# A minibinder against RNA 2',3'-cyclic phosphodiesterase

The starting design was a helical minibinder of 92 residues, directed at RNA 2',3'-cyclic phosphodiesterase from Boseongicola.

Target sequence: MRLFLGIDLPDTLRGALEGLQKGLPPGRPVPWENFHLTLVFLGDVPEPLTDELDLALDGMRFCLPPITLSGLGQFGSASPRAIWVGVTPLPPLEALHRRLANAARRVGCDIPSRRFVPHVTLTRFARDTVDPIAVARAFEKRGRVELPAFQPYALTLFRSHLRTDGPVYEPLADYPITPDPTI

Starting binder: MYESDRELFRAVVDEAIAALERGDLERAGELGDIIYWMLEDGAYDEPSLERLFAAALRSGHPRFVEELVEDAEDAPFGEFLKEVWRRVKAAQ

The predicted pose of the binder on its target:
Amino acid sequence: MRLFLGIDLPDTLRGALEGLQKGLPPGRPVPWENFHLTLVFLGDVPEPLTDELDLALDGMRFCLPPITLSGLGQFGSASPRAIWVGVTPLPPLEALHRRLANAARRVGCDIPSRRFVPHVTLTRFARDTVDPIAVARAFEKRGRVELPAFQPYALTLFRSHLRTDGPVYEPLADYPITPDPTI
Amino acid sequence: MYESDRELFRAVVDEAIAALERGDLERAGELGDIIYWMLEDGAYDEPSLERLFAAALRSGHPRFVEELVEDAEDAPFGEFLKEVWRRVKAAQ
Repeated sequence: MRLFLGIDLPDTLRGALEGLQKGLPPGRPVPWENFHLTLVFLGDVPEPLTDELDLALDGMRFCLPPITLSGLGQFGSASPRAIWVGVTPLPPLEALHRRLANAARRVGCDIPSRRFVPHVTLTRFARDTVDPIAVARAFEKRGRVELPAFQPYALTLFRSHLRTDGPVYEPLADYPITPDPTI
Repeated sequence: MYESDRELFRAVVDEAIAALERGDLERAGELGDIIYWMLEDGAYDEPSLERLFAAALRSGHPRFVEELVEDAEDAPFGEFLKEVWRRVKAAQ
């Protein structure tokens, strides 16, 4: 199964993300139901190993502070391939990413080589279908993007299904996230 | 009908190789976009990716791979693509 661990977004943020899409150069907008924050990409995981991973994650405890979607970015500089919104604060997300990746490796998952760049994708582009200057101008006109903070409640194990009209994400399991203890 | 994401990736790669070998660069480009999105979703296998990159070199179309690598440079899978390309070039 092709799996990832991530955070599902509340509907109010999905509405705000949809609003952000409308102000950007058109492309292939990410559908409402597909907005997500990936914490660990697991790749192709055999079904028996998925059961071992579920057991390991059930034995862990997770906490995060409120997180904020803020700042527009892109992948692909000469030919923009994606526009996304960033995520803060980074240190607790990076720590959680490392804990999850290490837990997956301990159960025997072969974690794909990927740099951790926490983001929520808004729109994708085929090569050479959008002017990088038009993207830069759209970012300048939007100014500072900052969505309301939200408290994550669960880490979700997703299965990604490949479809001809784009991926479909199926939630398989949730693992509770408690608020970061405020002192 | 494909039983796994790896089988689907292999089928897309085989079609891209065929397009490169006949010089149909428009079709190869379309398949390259699909391959880019499959890489982003992790629906790939490394041996098939190596076959594709080797076929691009053999057919005289290294730009097909160079564009994928360039577009992915700042993406999470970018260093992986660069390493595969380096290995394939070194093996020629």

The binder presented helices 1, 2 and 4 to an arginine-rich surface. Its Asp5 and Asp41 paired with target Arg2, Glu40 with target Arg124, Asp33 and Asp71 with target Arg81, and Glu67 with target Arg127. The loop after helix 4 lay along target Phe75 and Arg115.

All structures and outcomes here were computed predictions, untested by experiment. Each round made substitutions in the best design so far, called the template.

## Round 1: p.Tyr36Leu

Tyr36, in binder helix 2, rested against target Arg81. With leucine there, predicted binding underperformed the template's. Leu36 still met target Arg81 and added Phe75, so the ring may have offered a better face for the flat guanidinium group.

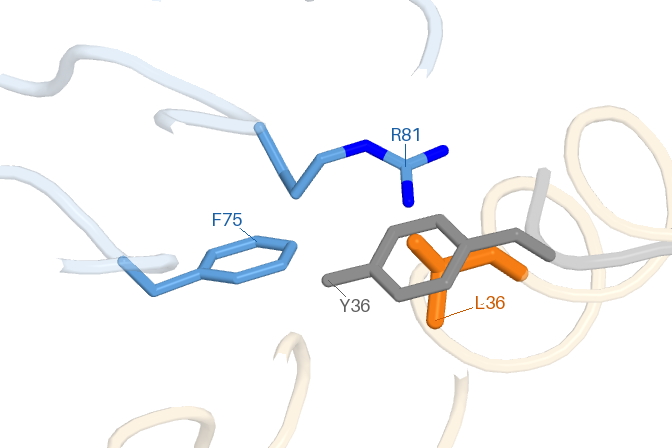
The p.Tyr36Leu site, with the old side chain gray, the new one orange, and target Phe75 and Arg81 blue. Each close-up shows one of several predicted models, with close polar atoms joined by dashes; the discussion ignores those that don't recur across predictions.

## Round 2: p.Glu40Arg

Besides its salt bridge to target Arg124, Glu40 of helix 2 hydrogen-bonded through its backbone to target Arg114. Versus the template, the variant was predicted to be a far weaker binder. It had no reliable placement, plausibly because a positive charge now faced arginines.

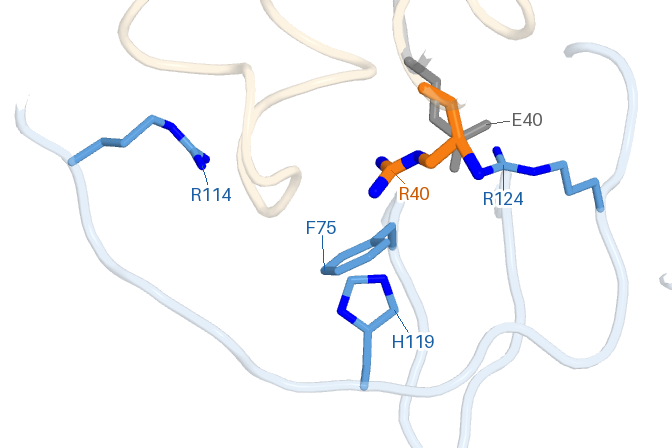
Substitution p.Glu40Arg amid target Phe75, Arg114, His119 and Arg124.

## Round 3: p.Glu73Tyr/p.Pro76Trp

Glu73 of helix 4 grazed target Arg115, while the binder's loop residue Pro76 lay against target Phe75 and Arg114 and bonded backbone to backbone with Arg115. Following these substitutions, the modelled complex was much less stable. Tyr73 found no lasting partner, Trp76 met target Phe41 and Arg114, and helix 2 lost its backbone bonds to Arg114. The bulky indole may have displaced the loop, although neither substitution was tested alone.

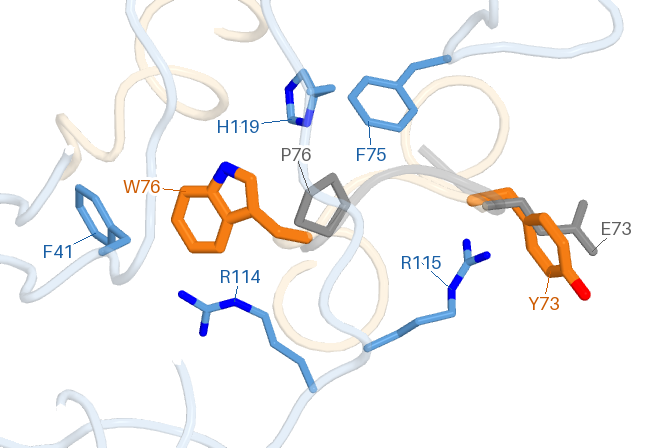
Substitutions p.Glu73Tyr/p.Pro76Trp with target Phe41, Phe75, Arg114 and Arg115.

## Round 4: p.Asp33Leu/p.Trp37Gly

In helix 2, Asp33 engaged target Arg81, Ala126 and the Arg127 backbone, and Trp37 covered target Arg28 and Ala126. Next to the template, the variant was expected to bind worse. Leu33 reached target Arg28 and Arg124 through Ala126, while Gly37 scarcely met the target. The new packing apparently could not repay the loss of a salt bridge and an indole.

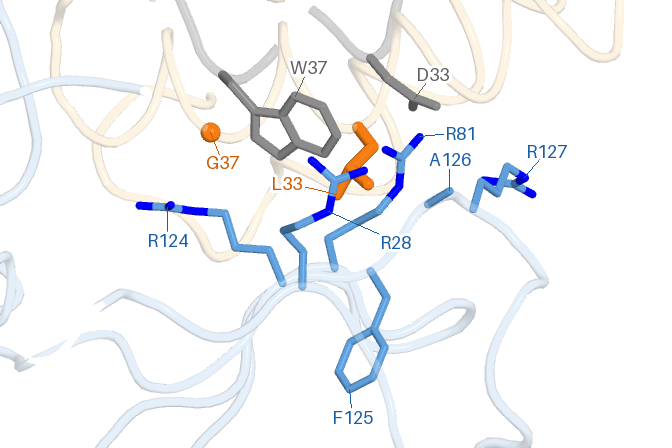
Substitutions p.Asp33Leu/p.Trp37Gly with target Arg28, Arg81 and Arg124 through Arg127.

## Round 5: p.Pro62Glu

Pro62 of helix 4 had no persistent target contact. Built from the template, the glutamate variant was predicted to bind neither more strongly nor more weakly. Glu62 also lacked a partner, so its charge was probably too remote to matter.

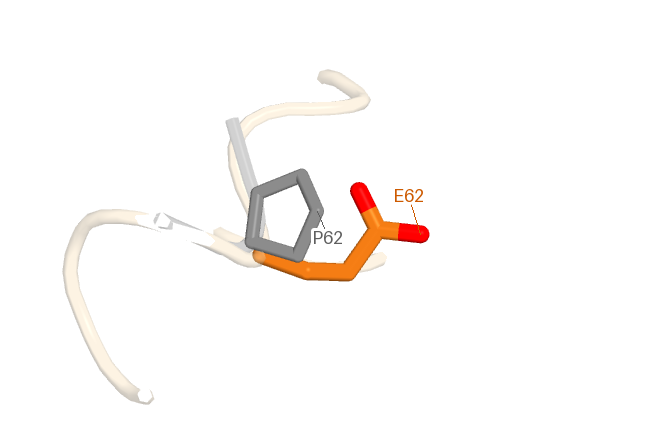
The p.Pro62Glu site, with no target residue near enough to draw.

## Round 6: p.Asp41Arg

Asp41 of helix 2 formed a salt bridge with target Arg2. In computed binding, the arginine variant greatly underperformed the template. No dependable arrangement emerged, suggesting that charge reversal had turned attraction into repulsion.

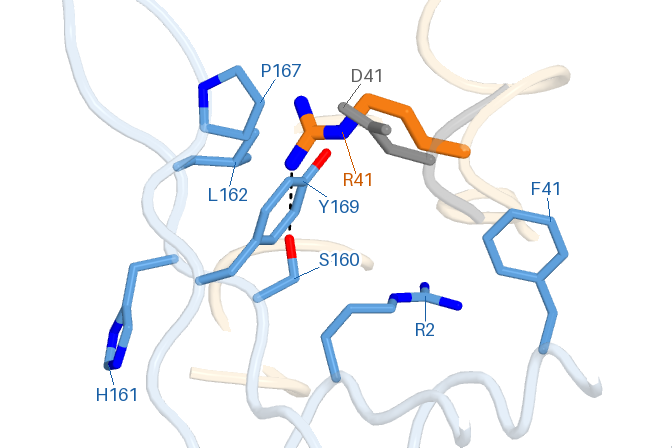
Substitution p.Asp41Arg near target Arg2, Leu162, Pro167 and Tyr169.

## Round 7: p.Glu40Met/p.Leu68Ile

Binder Glu40 engaged target Arg114 and Arg124, whereas Leu68 of helix 4 made no sustained contact. Versus the template, the variant was predicted to be the stronger binder, and it became the new template. Met40 kept the backbone bond to target Arg114 and nestled against Ala82 and Arg124, while binder Trp37 gained packing with target Arg124 and Phe125. Ile68 stayed off the interface. Nonpolar packing by methionine was the likelier cause, though the substitutions were not separated.

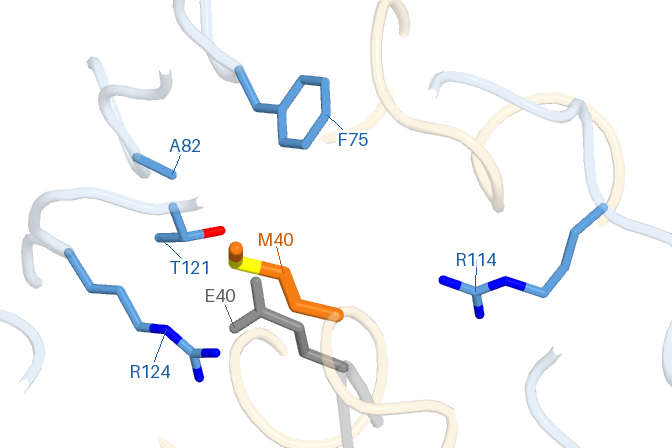
Substitution p.Glu40Met among target Phe75, Ala82, Arg114 and Arg124.

## Round 8: p.Tyr44Gln

Tyr44, in the loop after helix 2, hydrogen-bonded to target Arg114. Following the substitution, the modelled complex was more stable, and glutamine was carried forward. Gln44 preserved that bond, lay against target Pro112 and Arg114, and bonded to the Ser113 backbone. A slim, flexible amide probably fitted this target loop better than a rigid phenol.

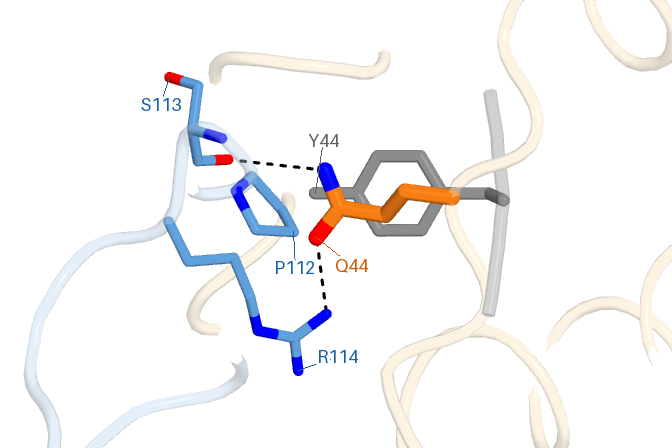
Substitution p.Tyr44Gln beside target Pro112, Ser113 and Arg114.

## Round 9: p.Met38Trp

Met38 of helix 2 leaned on target Leu162 and Thr164. Next to the template, the tryptophan variant was expected to bind better, and so replaced it. Trp38 spanned target Leu162 through Thr164 and bonded to the Arg163 backbone, while binder Asp41 gained a bond to target Tyr169. The indole likely helped by combining a broad surface with a hydrogen-bond donor.

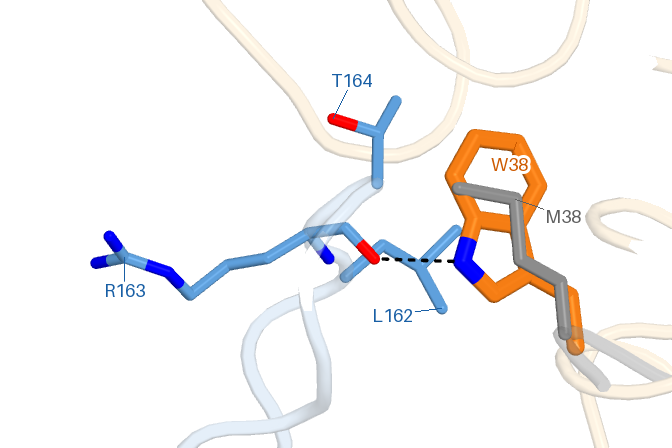
Substitution p.Met38Trp beside target Leu162, Arg163 and Thr164.

## Round 10: p.Asp74Glu

The binder's loop residue Asp74 touched target Phe75, bonded to the Gly76 backbone and used its own backbone to hold target Arg115. Derived from the template, the glutamate variant was neither stronger nor weaker in predicted binding. Only the Arg115 bond survived, implying that the other contacts were dispensable.

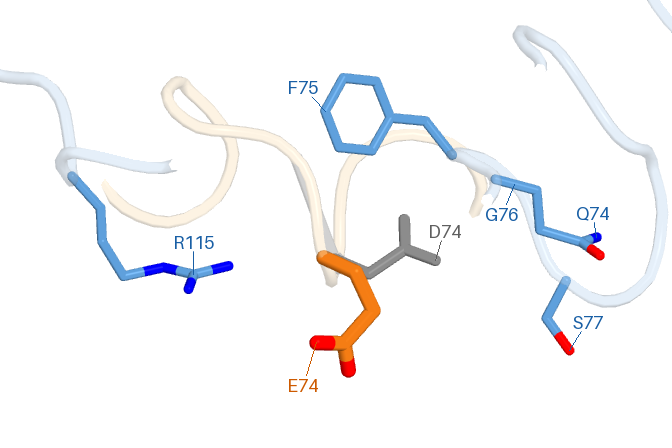
Substitution p.Asp74Glu near target Phe75, Gly76 and Arg115.

## Round 11: p.Asp74Glu/p.Phe77Glu

Binder Asp74 contacted target Phe75, Gly76 and Arg115, and Phe77, in the same binder loop, rested on target Arg114. Following both substitutions, the computed complex was less stable. Glu74 kept only its backbone bond, Glu77 merely brushed target Phe41 and Arg114, and binder Leu39 lost its bond to Arg114. Since p.Asp74Glu alone was neutral, exchanging the ring for a carboxylate was the probable cause.

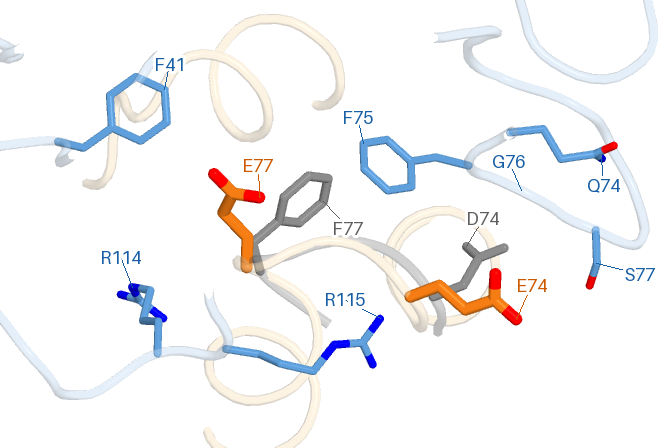
Substitutions p.Asp74Glu/p.Phe77Glu with target Phe41, Phe75, Arg114 and Arg115.

## Round 12: p.Asp74Leu

Leucine next replaced binder Asp74, beside target Phe75, Gly76 and Arg115. Compared with the template, the variant was predicted to bind about equally well. Leu74 retained the backbone bond to target Arg115, again suggesting that the side chain mattered little.

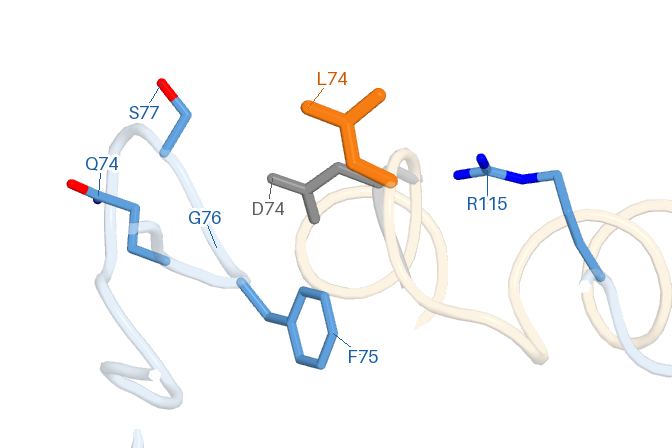
Substitution p.Asp74Leu near target Phe75, Gly76 and Arg115.

## Round 13: p.Ile34Arg

Ile34 of helix 2 touched target Thr164. The arginine variant, built from the template, was expected to bind with much the same strength. Arg34 still met target Thr164, although binder Trp38 no longer did. Arginine's aliphatic stem may have stood in for isoleucine.

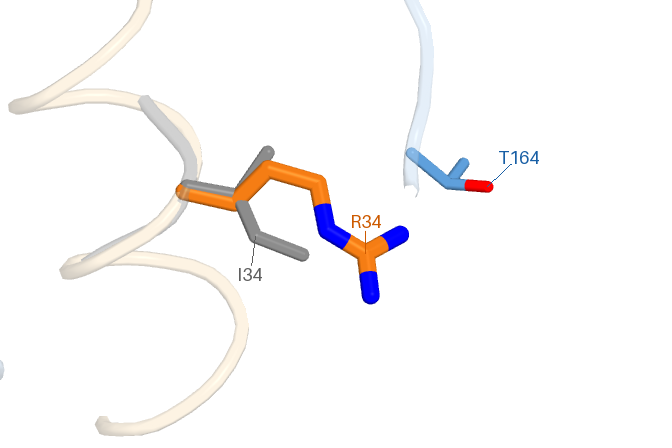
Substitution p.Ile34Arg beside target Thr164.

## Round 14: p.Met40Leu/p.Asp41Glu

Binder Met40 contacted target Ala82, Arg114 and Arg124. Its neighbour Asp41 by now formed a salt bridge with target Arg124, touched Pro167, and hydrogen-bonded to Arg2 and Tyr169. The variant's predicted binding paralleled the template's. Leu40 shifted to target Phe75 while keeping the Arg114 bond, and Glu41 reproduced the aspartate's contacts. Conserving each side chain's character seemed sufficient.

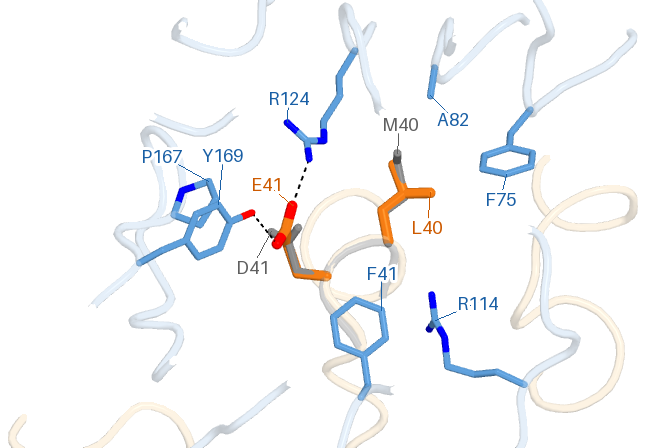
Substitutions p.Met40Leu/p.Asp41Glu among target Phe75, Ala82, Arg124 and Tyr169.

## Round 15: p.Leu8Ile/p.Asp41Phe

Leu8 of helix 1 lay against target Leu162, and binder Asp41 engaged target Arg2, Arg124, Pro167 and Tyr169. Versus the template, the variant was modelled as the weaker binder. Ile8 hardly reached target Leu162, and the new phenylalanine met target Arg124 and Pro167 without polar bonds. Losing the carboxylate probably hurt, though looser packing at position 8 could have contributed.

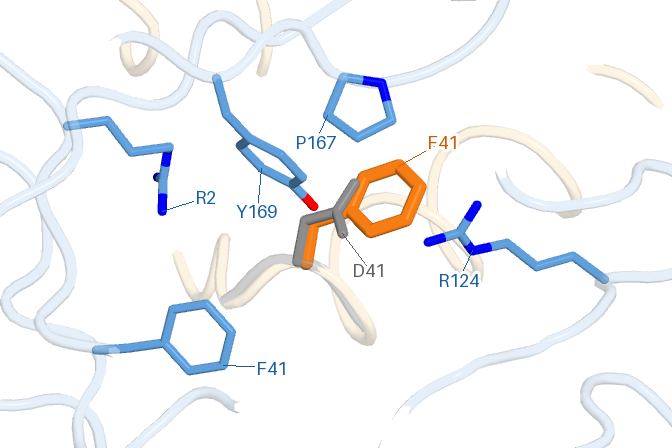
Substitution p.Asp41Phe among target Arg2, Arg124, Pro167 and Tyr169.

## Round 16: p.Asp33Leu/p.Tyr36Ala

Binder Asp33 and Tyr36 both held target Arg81, and the aspartate also met target Ala126 and Arg127. Following the substitutions, the predicted complex was far less stable. The binder could not be placed with confidence, perhaps because target Arg81 lost a charged partner and an aromatic one together.

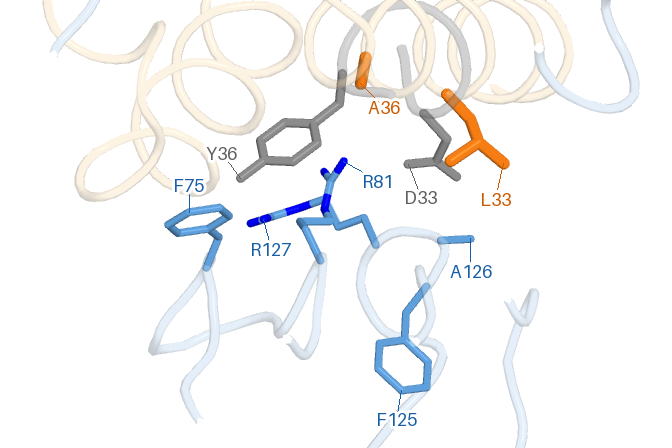
Substitutions p.Asp33Leu/p.Tyr36Ala with target Arg81, Ala126 and Arg127.

## Round 17: p.Gln44Tyr/p.Pro76Leu

Binder Gln44 lay along target Pro112 through Arg114, and binder Pro76 contacted target Phe75, Arg114, Arg115 and Val117. Next to the template, the variant was expected to bind much worse. Tyr44 made only glancing contacts, Leu76 met target Phe41 and Val117, and helix 2 lost its backbone bonds to target Arg114. Undoing round 8 probably explained part of the decline, and removing proline may have deepened it.

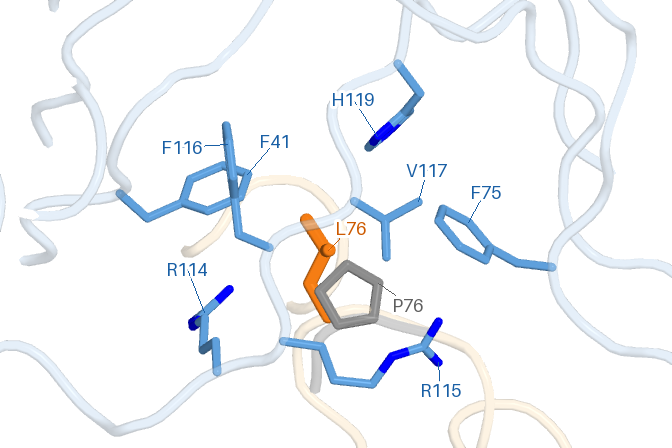
Substitution p.Pro76Leu among target Phe41, Phe75, Arg114 and Val117.

## Round 18: p.Pro76Gln/p.Phe80Gln

Binder Pro76 sat against target Phe75 and the Arg114 loop, while Phe80 of helix 5 skimmed target Ser113. Built from the template, the double glutamine variant was predicted to be a far weaker binder. Gln76 moved to target Phe41 and bonded to its backbone, Gln80 grazed target Pro112, and binder Trp37 lost hold of target Phe125. The binder appeared to have shifted, and either substitution could have been responsible.

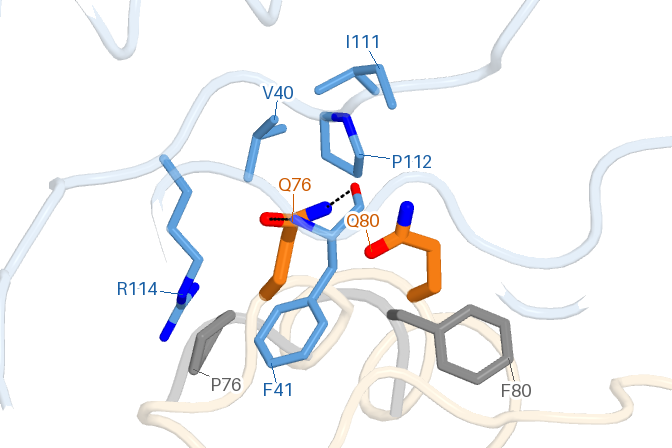
Substitutions p.Pro76Gln/p.Phe80Gln near target Phe41, Pro112 and Arg114, with the old binder superposed on the new pose.

## The resulting design: p.Met38Trp/p.Glu40Met/p.Tyr44Gln/p.Leu68Ile

The best design was the template from round 9, which also carried the substitutions of rounds 7 and 8. Its interface was confidently modelled, and its predicted binding far exceeded that of the start.

Final binder: MYESDRELFRAVVDEAIAALERGDLERAGELGDIIYWWLMDGAQDEPSLERLFAAALRSGHPRFVEEIVEDAEDAPFGEFLKEVWRRVKAAQ

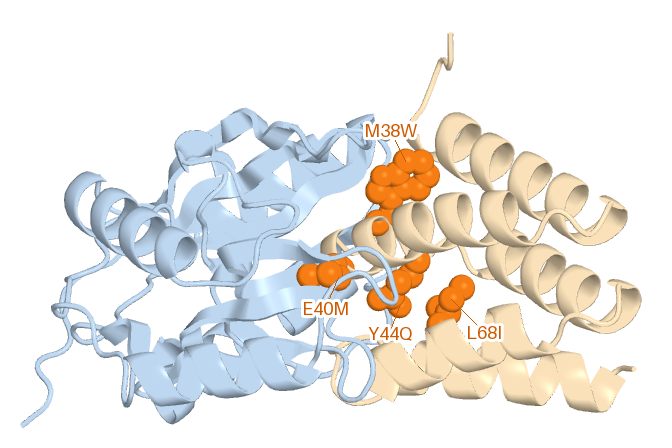
The whole final complex, with the target pale blue, the binder pale orange and the substituted side chains as orange spheres.

## What the target wanted from a binder

The predictions favored acids facing the target's arginines: aspartate or glutamate at binder position 41, alongside the retained Asp33 and the never-varied Asp5, Glu67 and Asp71. Yet not every salt bridge was needed, since position 40 did well with nonpolar methionine or leucine, each tested with a second substitution.

They also favored side chains that both packed against target loops and bonded to their backbone, namely Trp38 at target Arg163 and Gln44 at target Ser113. Binder Trp37 did likewise at target Phe125. The binder's Tyr36, Trp37, Pro76 and Phe77 appeared worth keeping, although only Tyr36 was changed alone, while positions 34, 62 and 74 tolerated the replacements tried.

The changes to avoid, by these predictions, were arginine at binder position 40 or 41, removal of Asp33 and Tyr36 together, and replacement of Pro76, which accompanied a large loss in every pairing.